# Side-chain swaps in a nanobody against MK0400

The target is UPF0200 protein MK0400 from Methanopyrus kandleri.

Target sequence: MLICVVGMPGAGKGEFVKVAREEGIPVVVMGDAVRREAERRGMDVGEMAKRLREERGMDAVARLVEEDVERELRRAGVVVIDGIRNPEELEYFRDRFGERSVIVVAIHASPQTRFERLRIRGREDDPDTKREFEERDERELGFGIGDVISRADVMIVNERVSLPEFREKCRMVIRAILRGDPDDLPGGFDHLRVPD

Starting nanobody, numbered sequentially along the chain: EVQLLESGGGEVQPGGSLRLSCAASGFTFSYFPMSWYRQAPGKQREWVSVIINESLTFYAESVKGRFTISRDNAKNTLYLQMSSLRAEDTAVYYCAKHVVLGGRLVPDYWGQGTLVTVKP

Co-folded model of the target and the binder:
Amino acid sequence: MLICVVGMPGAGKGEFVKVAREEGIPVVVMGDAVRREAERRGMDVGEMAKRLREERGMDAVARLVEEDVERELRRAGVVVIDGIRNPEELEYFRDRFGERSVIVVAIHASPQTRFERLRIRGREDDPDTKREFEERDERELGFGIGDVISRADVMIVNERVSLPEFREKCRMVIRAILRGDPDDLPGGFDHLRVPD
Amino acid sequence: EVQLLESGGGEVQPGGSLRLSCAASGFTFSYFPMSWYRQAPGKQREWVSVIINESLTFYAESVKGRFTISRDNAKNTLYLQMSSLRAEDTAVYYCAKHVVLGGRLVPDYWGQGTLVTVKP
């Protein structure tokens, strides 16, 4: 089983990944495979990511991590995939590992909440102004992440909750996914799922 | 073709133990969560336990501390170790393979079942 986690910058996707690791679930970070390939070829990481897509298509990074994903599936029966950017990557994983082996989990917070979180975090590459924030969002949407989020199987809302409350929601969702009983899921996110 | 073949059912006294096995074939066993269900006479089939791996197991409240689910991916085999058996554990036990459908794990294939009878 593959759990593909997605979210706009500042939504809280990193906390979902941390909770998954605490539950003993392996994580494959797609960006790490791009970095390894860039080092191997002596290239800038951004240029490597672009070149992979030009040479091998929009699913190129998914193909690059396939062996890592298969290894973790054979060992652990479940893997979280962090760094999905577009629907073509999801289609590749469904084709390779089975149409019914992939679940997409979206982490959502309002633009205002995400902006406040990124501003408080205050990393050098984080937006300082609302305009910079909006430009970053448009770049992420331009990668195709909005199409992935809009088609997610599960959505966890990270709005008006404390960090411990959000982590507990993530833990409850992960455990319910693994058990297959939707009655164990927080009621607020099940009604956001698109029906089959 | 997916096949699930249960074995190890039988009659036991209250407080006794049984080990159920399920031989799996026709799919990559290690990729999928596996579960046990049971159906008592005149009742609906109920979930008993699910396993993803040795560290990720879940149990119905009625069997916690008495039943242990395990799997051997090298032998494509699922197990249920049952202990401290009670009359209410009398049922046909089914092995199931799960898939993702509509954001949840659902059974897509079932075994034939194996009968467990706990005598009064």

All structures and binding effects described here are predicted by computation, and none has been measured.

## Mutant 1: N53I, F58V, V99M, G102D

In the binder's CDR2, Asn53 hydrogen-bonds to the backbone of target Ala76, and Phe58 lies against target Arg175, Leu178 and Arg179. In CDR3, Val99 touches target Arg100, while Gly102 has no steady partner.

Together the swaps are computed to be strongly unfavorable, so the starting design stays. The mutant has no reliable placement on the target. Losing the Asn53 hydrogen bond and the Phe58 ring may contribute, but no swap is isolated.

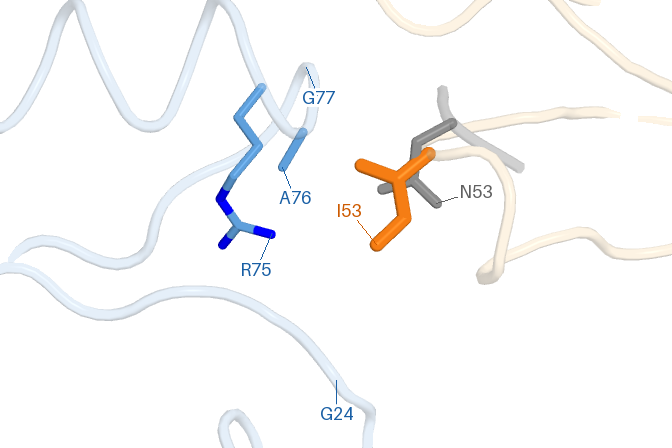
N53I beside target Gly24, Arg75, Ala76 and Gly77, with the old side chain gray, the new one orange and target residues blue. Each close-up shows one of several predicted models, with close polar atoms joined by dashes; only those that persist from model to model count as bonds in the text.

## Mutant 2: Y31L, L105Y

Binder Tyr31, in CDR1, shares a backbone hydrogen bond with target Met1, hydrogen-bonds to Glu70 and rests on Leu73 and Phe97. Binder Leu105, in CDR3, touches target Met1 and Leu178.

This pair is computed to be strongly unfavorable and is dropped. No dependable binding mode emerges. Leucine lacks tyrosine's ring and hydroxyl, and tyrosine at 105 may be too bulky for its nonpolar site; either could be responsible.

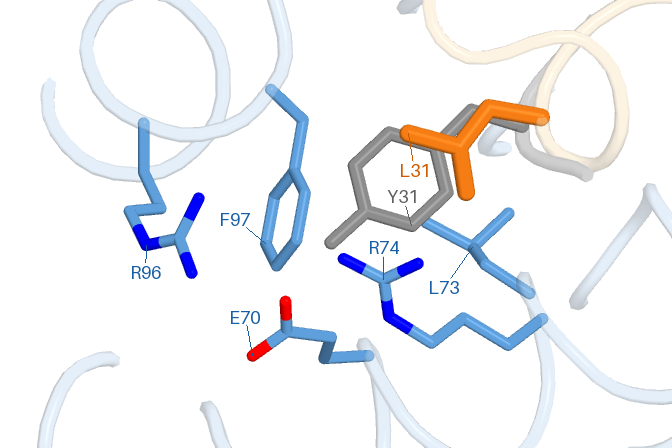
Y31L with target Glu70, Leu73, Arg74, Arg96 and Phe97.

## Mutant 3: S30I, L101Y

Binder Ser30, in CDR1, touches target Arg74, and binder Leu101, in CDR3, makes no lasting contact.

The mutant is computed to be neutral, leaving the starting design in place. Ile30 still meets Arg74, and Tyr101 reaches target Arg100 and Phe189. The binder shifts, gaining hydrogen bonds to target Arg74 and Gly180 while its Asn53 loses packing against target Ala76. The added contacts bring no clear predicted benefit.

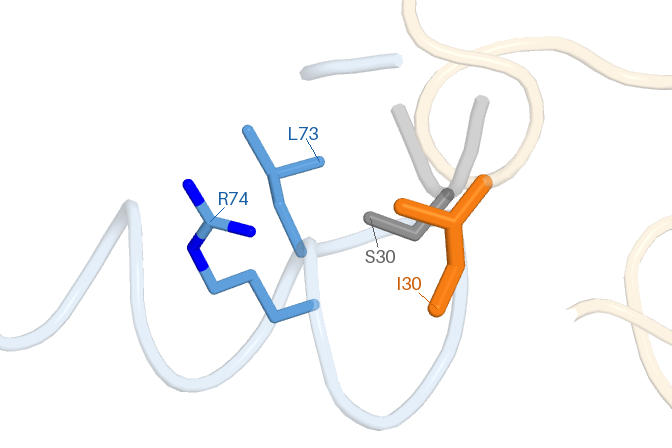
S30I next to target Leu73 and Arg74.

## Mutant 4: R104E, L105R

Binder Arg104, in CDR3, has no steady partner, while neighboring Leu105 sits against target Met1 and Leu178.

Computed to be strongly unfavorable, these swaps are discarded. The binder's position becomes uncertain. A plausible cause is placing a charge against two nonpolar side chains, although the charge reversal at 104 may also matter.

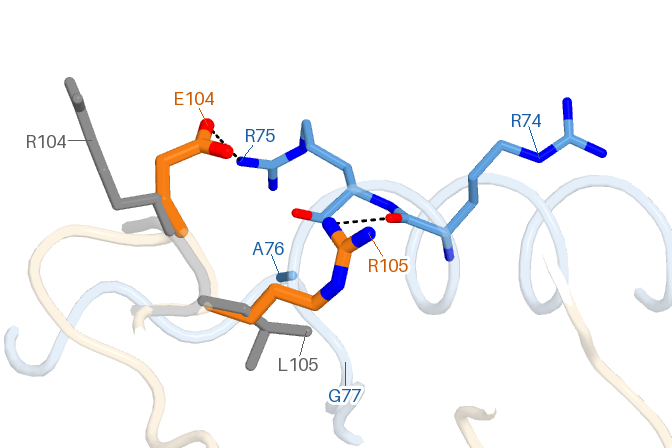
L105R and R104E near target Arg74, Arg75, Ala76 and Gly77, with the old binder laid onto the new pose.

## Mutant 5: F58N

The ring of binder Phe58 contacts Arg175, Leu178 and Arg179 on a target helix.

This single swap is computed to be favorable and gives the best design so far. Asn58 keeps only the Arg179 contact, but binder Trp47, in the framework, now meets target Gly180 and Asp181, and binder Val50 also reaches Gly180. The smaller side chain may let this face settle closer to the loop following the helix.

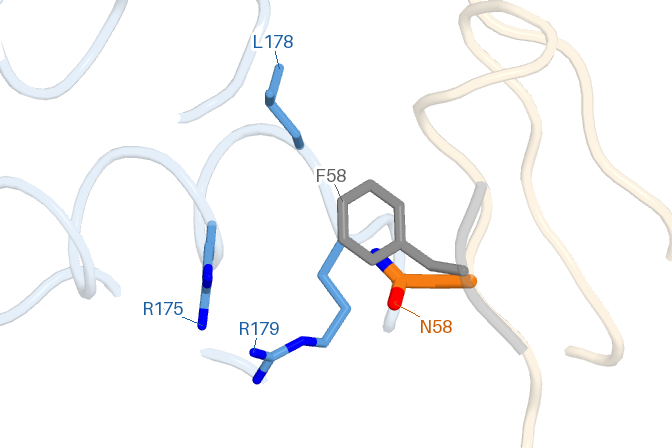
F58N with target Arg175, Leu178 and Arg179.

## Mutant 6: I52V, N58V

Binder Ile52, in CDR2, nestles against target Gly77, Val78 and Leu178, and binder Asn58 touches target Arg179.

The combination is computed to be strongly unfavorable, so mutant 5 remains the best design so far. The modelled complex is too uncertain to read. Shortening Ile52 may loosen a close hydrophobic fit, or the branched valine may suit position 58 poorly. Val58 also appears in mutant 1, but never alone.

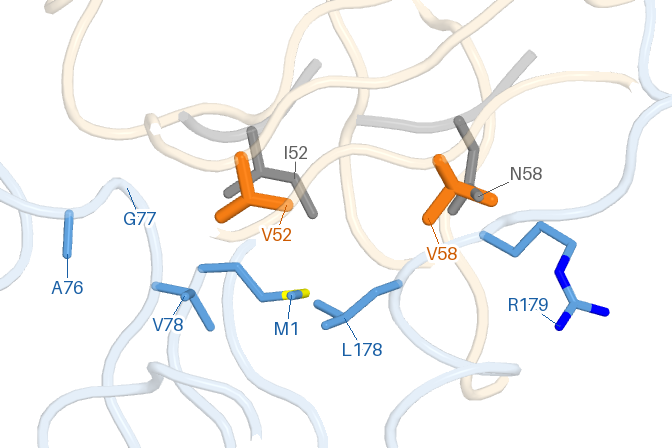
I52V and N58V with target Met1, Ala76, Gly77, Val78, Leu178 and Arg179.

## Mutant 7: S30G, Y31F, V99L, R104E

Binder Ser30 grazes target Leu73, Arg74 and Gly77, and binder Tyr31 holds its hydrogen bonds to target Met1 and Glu70. In CDR3, Val99 touches target Arg100, and Arg104 now hydrogen-bonds to the backbone of target Pro182.

The set is computed to be strongly unfavorable and is not kept. No convincing docked arrangement results. Phenylalanine has no hydroxyl to offer Glu70, and glutamate cannot replace arginine as a hydrogen-bond donor, so lost polar contacts are one possible explanation.

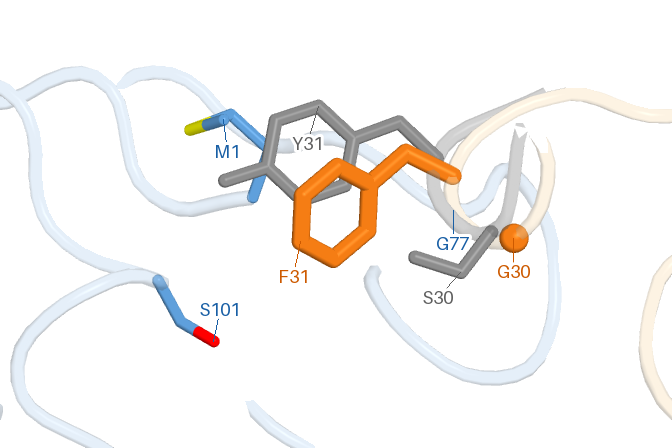
Y31F and S30G near target Met1, Gly77 and Ser101, with the old binder laid onto the new pose.

## Mutant 8: R104K

Binder Arg104 hydrogen-bonds to the backbone of Pro182 in a target loop, and lysine preserves its charge.

The swap is computed to be unfavorable, and arginine stays. Lys104 retains the hydrogen bond and adds contact with target Leu185, while binder Pro107 meets target Pro182. These contacts do not explain the decline.

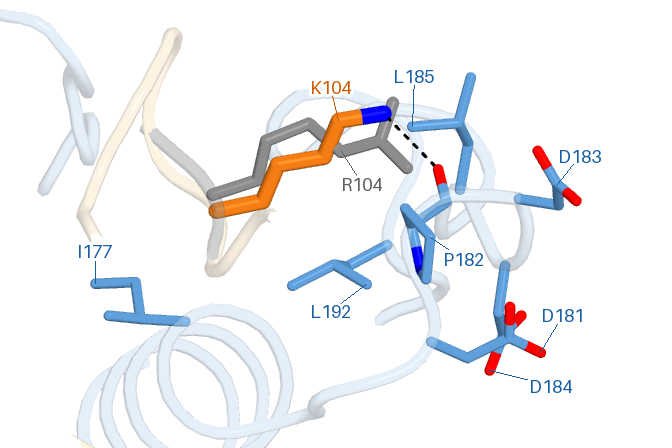
R104K among target Ile177, Asp181, Pro182, Asp184 and Leu185.

## Mutant 9: V99D, D108W

Both CDR3 positions face target Arg100: Val99 lies against it, and Asp108 only brushes it.

The result is computed to be neutral, so mutant 5 stands. Asp99 and Trp108 both contact Arg100. The binder gains contacts with target Ser101, Leu185 and Pro186, but its Tyr31 leaves target Arg74 and its Trp47 leaves target Gly180 and Asp181. Gains and losses may cancel.

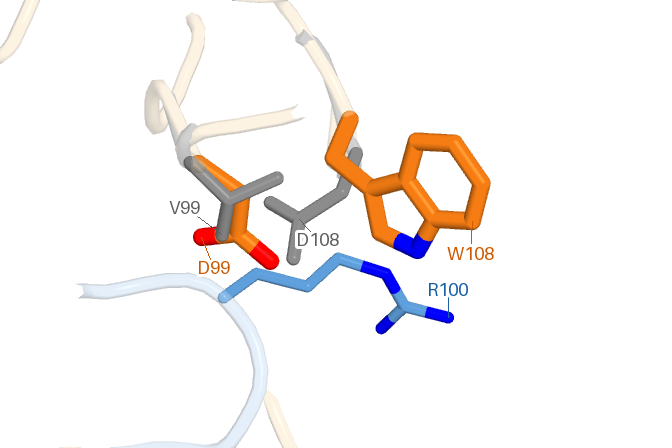
V99D and D108W around target Arg100.

## Mutant 10: Y31L, N53F, L101S, L105P

Binder Tyr31 hydrogen-bonds to target Met1 and Glu70, and binder Asn53 to target Ala76. In CDR3, Leu101 has no regular partner, and Leu105 touches target Met1, Leu178 and Gly180.

This mutant is computed to be strongly unfavorable and is set aside. It docks differently: Leu31 meets target Gly24 and Ile25, and Phe53 meets target Arg175 and Leu178. Ser101 skims target Arg100, while Pro105 lies on target Gly180, Asp184 and Leu185. Removing anchors from all three CDRs probably undermines the original orientation.

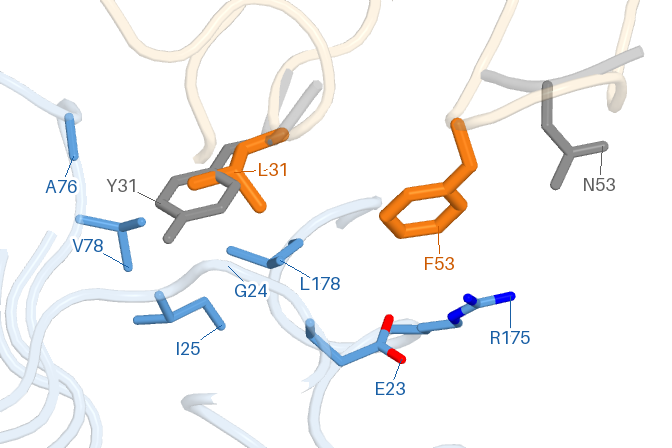
Y31L and N53F near target Gly24, Ile25, Arg175 and Leu178, with the old binder laid onto the new pose.

## Mutant 11: Y31M, R104H

Besides bonding to target Met1 and Glu70, binder Tyr31 rests on target Leu73, Arg74 and Phe97. Binder Arg104 bonds to the backbone of target Pro182.

The pair is computed to be slightly favorable, making this the best design so far. Met31 loses both hydrogen bonds but lies along target Glu70, Leu73 and Arg74, and His104 touches target Leu185. Binder Ser30 and Tyr37 gain hydrogen bonds to the backbones of target Arg74 and Gly180, respectively. These may offset the losses, though neither swap can be credited alone.

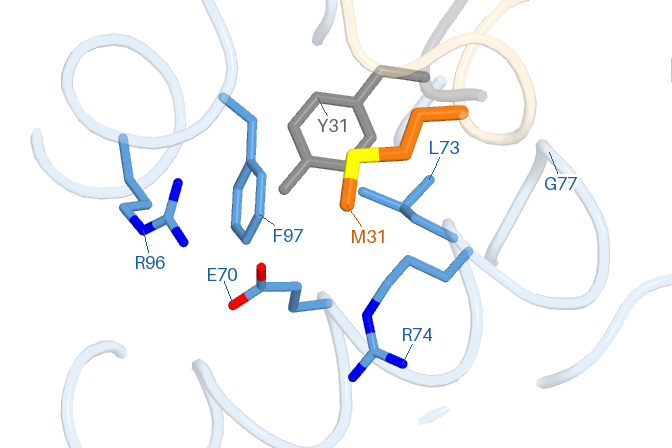
Y31M with target Glu70, Leu73, Arg74 and Phe97.

## Mutant 12: M31Y, L56I, N58F, H98K

Binder Met31 contacts target Glu70, Leu73 and Arg74. In CDR2, Leu56 touches target Leu178, and Asn58 now only grazes target Arg179. His98, in CDR3, meets target Gly180.

The swaps are computed to be slightly favorable, and all are carried forward. Tyr31 recovers its hydrogen bonds and its contact with target Phe97, and Phe58 covers Leu178 and Arg179. Ile56 makes only glancing contacts, Lys98 makes no steady ones, and the hydrogen bonds from binder Ser30 and Tyr37 disappear. The restored rings may outweigh these losses, but since F58N is favorable in mutant 5, the preference at 58 may depend on its surroundings.

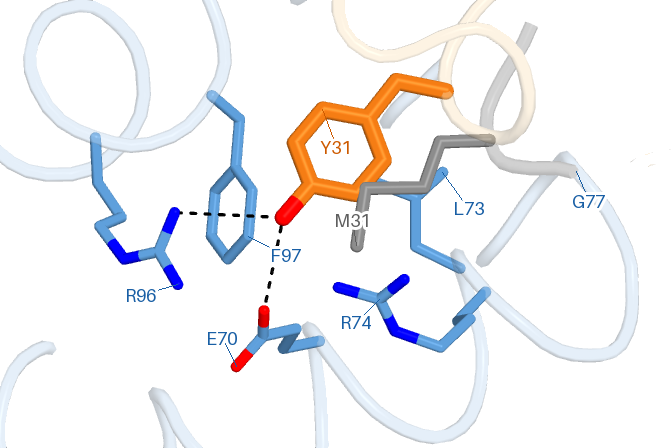
M31Y with target Glu70, Leu73, Arg74 and Phe97.

## Mutant 13: V50Q

Binder Val50, in CDR2, leans on target Arg179.

Glutamine here is computed to be neutral and is not adopted. Gln50 hydrogen-bonds to the backbones of target Leu178 and Arg179. Among other adjustments, binder Trp47 loses contact with target Pro182 and binder His104 gains it. The new bonds may only repay the cost of taking an amide out of water.

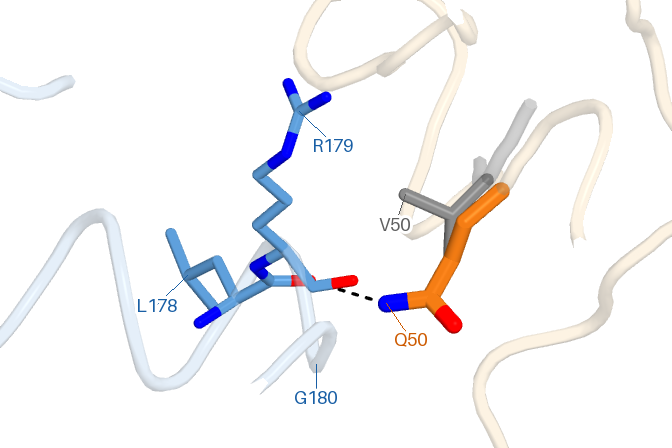
V50Q beside target Leu178, Arg179 and Gly180.

## Mutant 14: H104R

In the best design so far, binder His104 hydrogen-bonds to target Asp184 and touches target Phe189.

The return to arginine is computed to be neutral, so histidine stays. Arg104 contacts target Asp181 and forms a salt bridge with Asp184, but also approaches target Arg193. That repulsion may cancel the attraction.

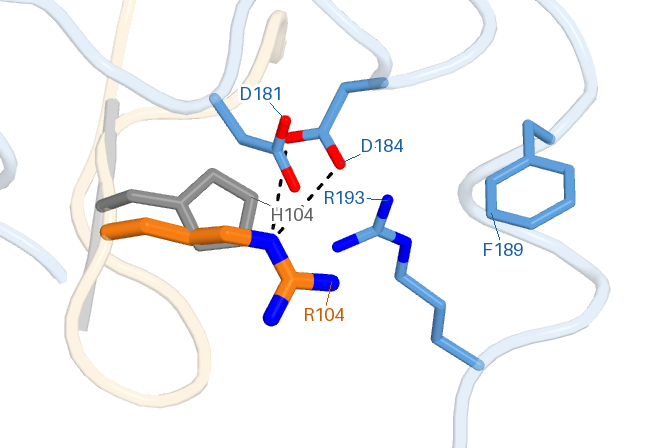
H104R with target Asp181, Asp184, Phe189 and Arg193.

## The final design: L56I, H98K, R104H

Mutant 12 is the best overall and is computed to be strongly favorable relative to the start. Positions 31 and 58 have reverted, leaving three net swaps whose separate contributions are unresolved.

Final sequence: EVQLLESGGGEVQPGGSLRLSCAASGFTFSYFPMSWYRQAPGKQREWVSVIINESITFYAESVKGRFTISRDNAKNTLYLQMSSLRAEDTAVYYCAKKVVLGGHLVPDYWGQGTLVTVKP

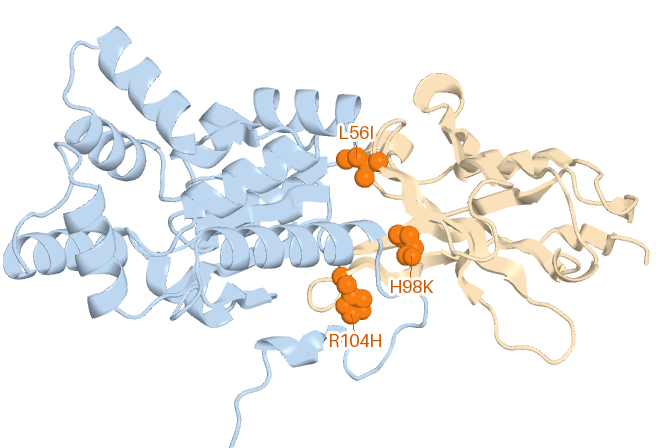
The final complex, with the target pale blue, the binder pale orange and side chains that differ from the start as orange spheres.

## What this target wants from a binder

The predictions favor a hydrophobic center, with binder Ile52, Val100 and Leu105 covering target Met1, Val78, Ile103 and Leu178. Polar links surround it: binder Tyr31 to target Glu70 and Met1, binder Asn53 to target Ala76, and both the binder's Val100 backbone and Asp108 side chain to target Arg100.

Binder position 31 suits tyrosine, with methionine tolerated in one combination. Position 58 accepts phenylalanine or asparagine, and 50 accepts valine or glutamine. At 104, histidine and arginine are comparable in the final background, whereas lysine falls behind arginine in an earlier one.

The predictions disfavor combinations that shorten Ile52, make Asn53 hydrophobic or replace Leu105 with tyrosine, arginine or proline. The same holds for leucine or phenylalanine at 31, valine at 58 and glutamate at 104, although each appears only alongside other swaps. Extra contacts at the rim do not reliably improve predicted binding.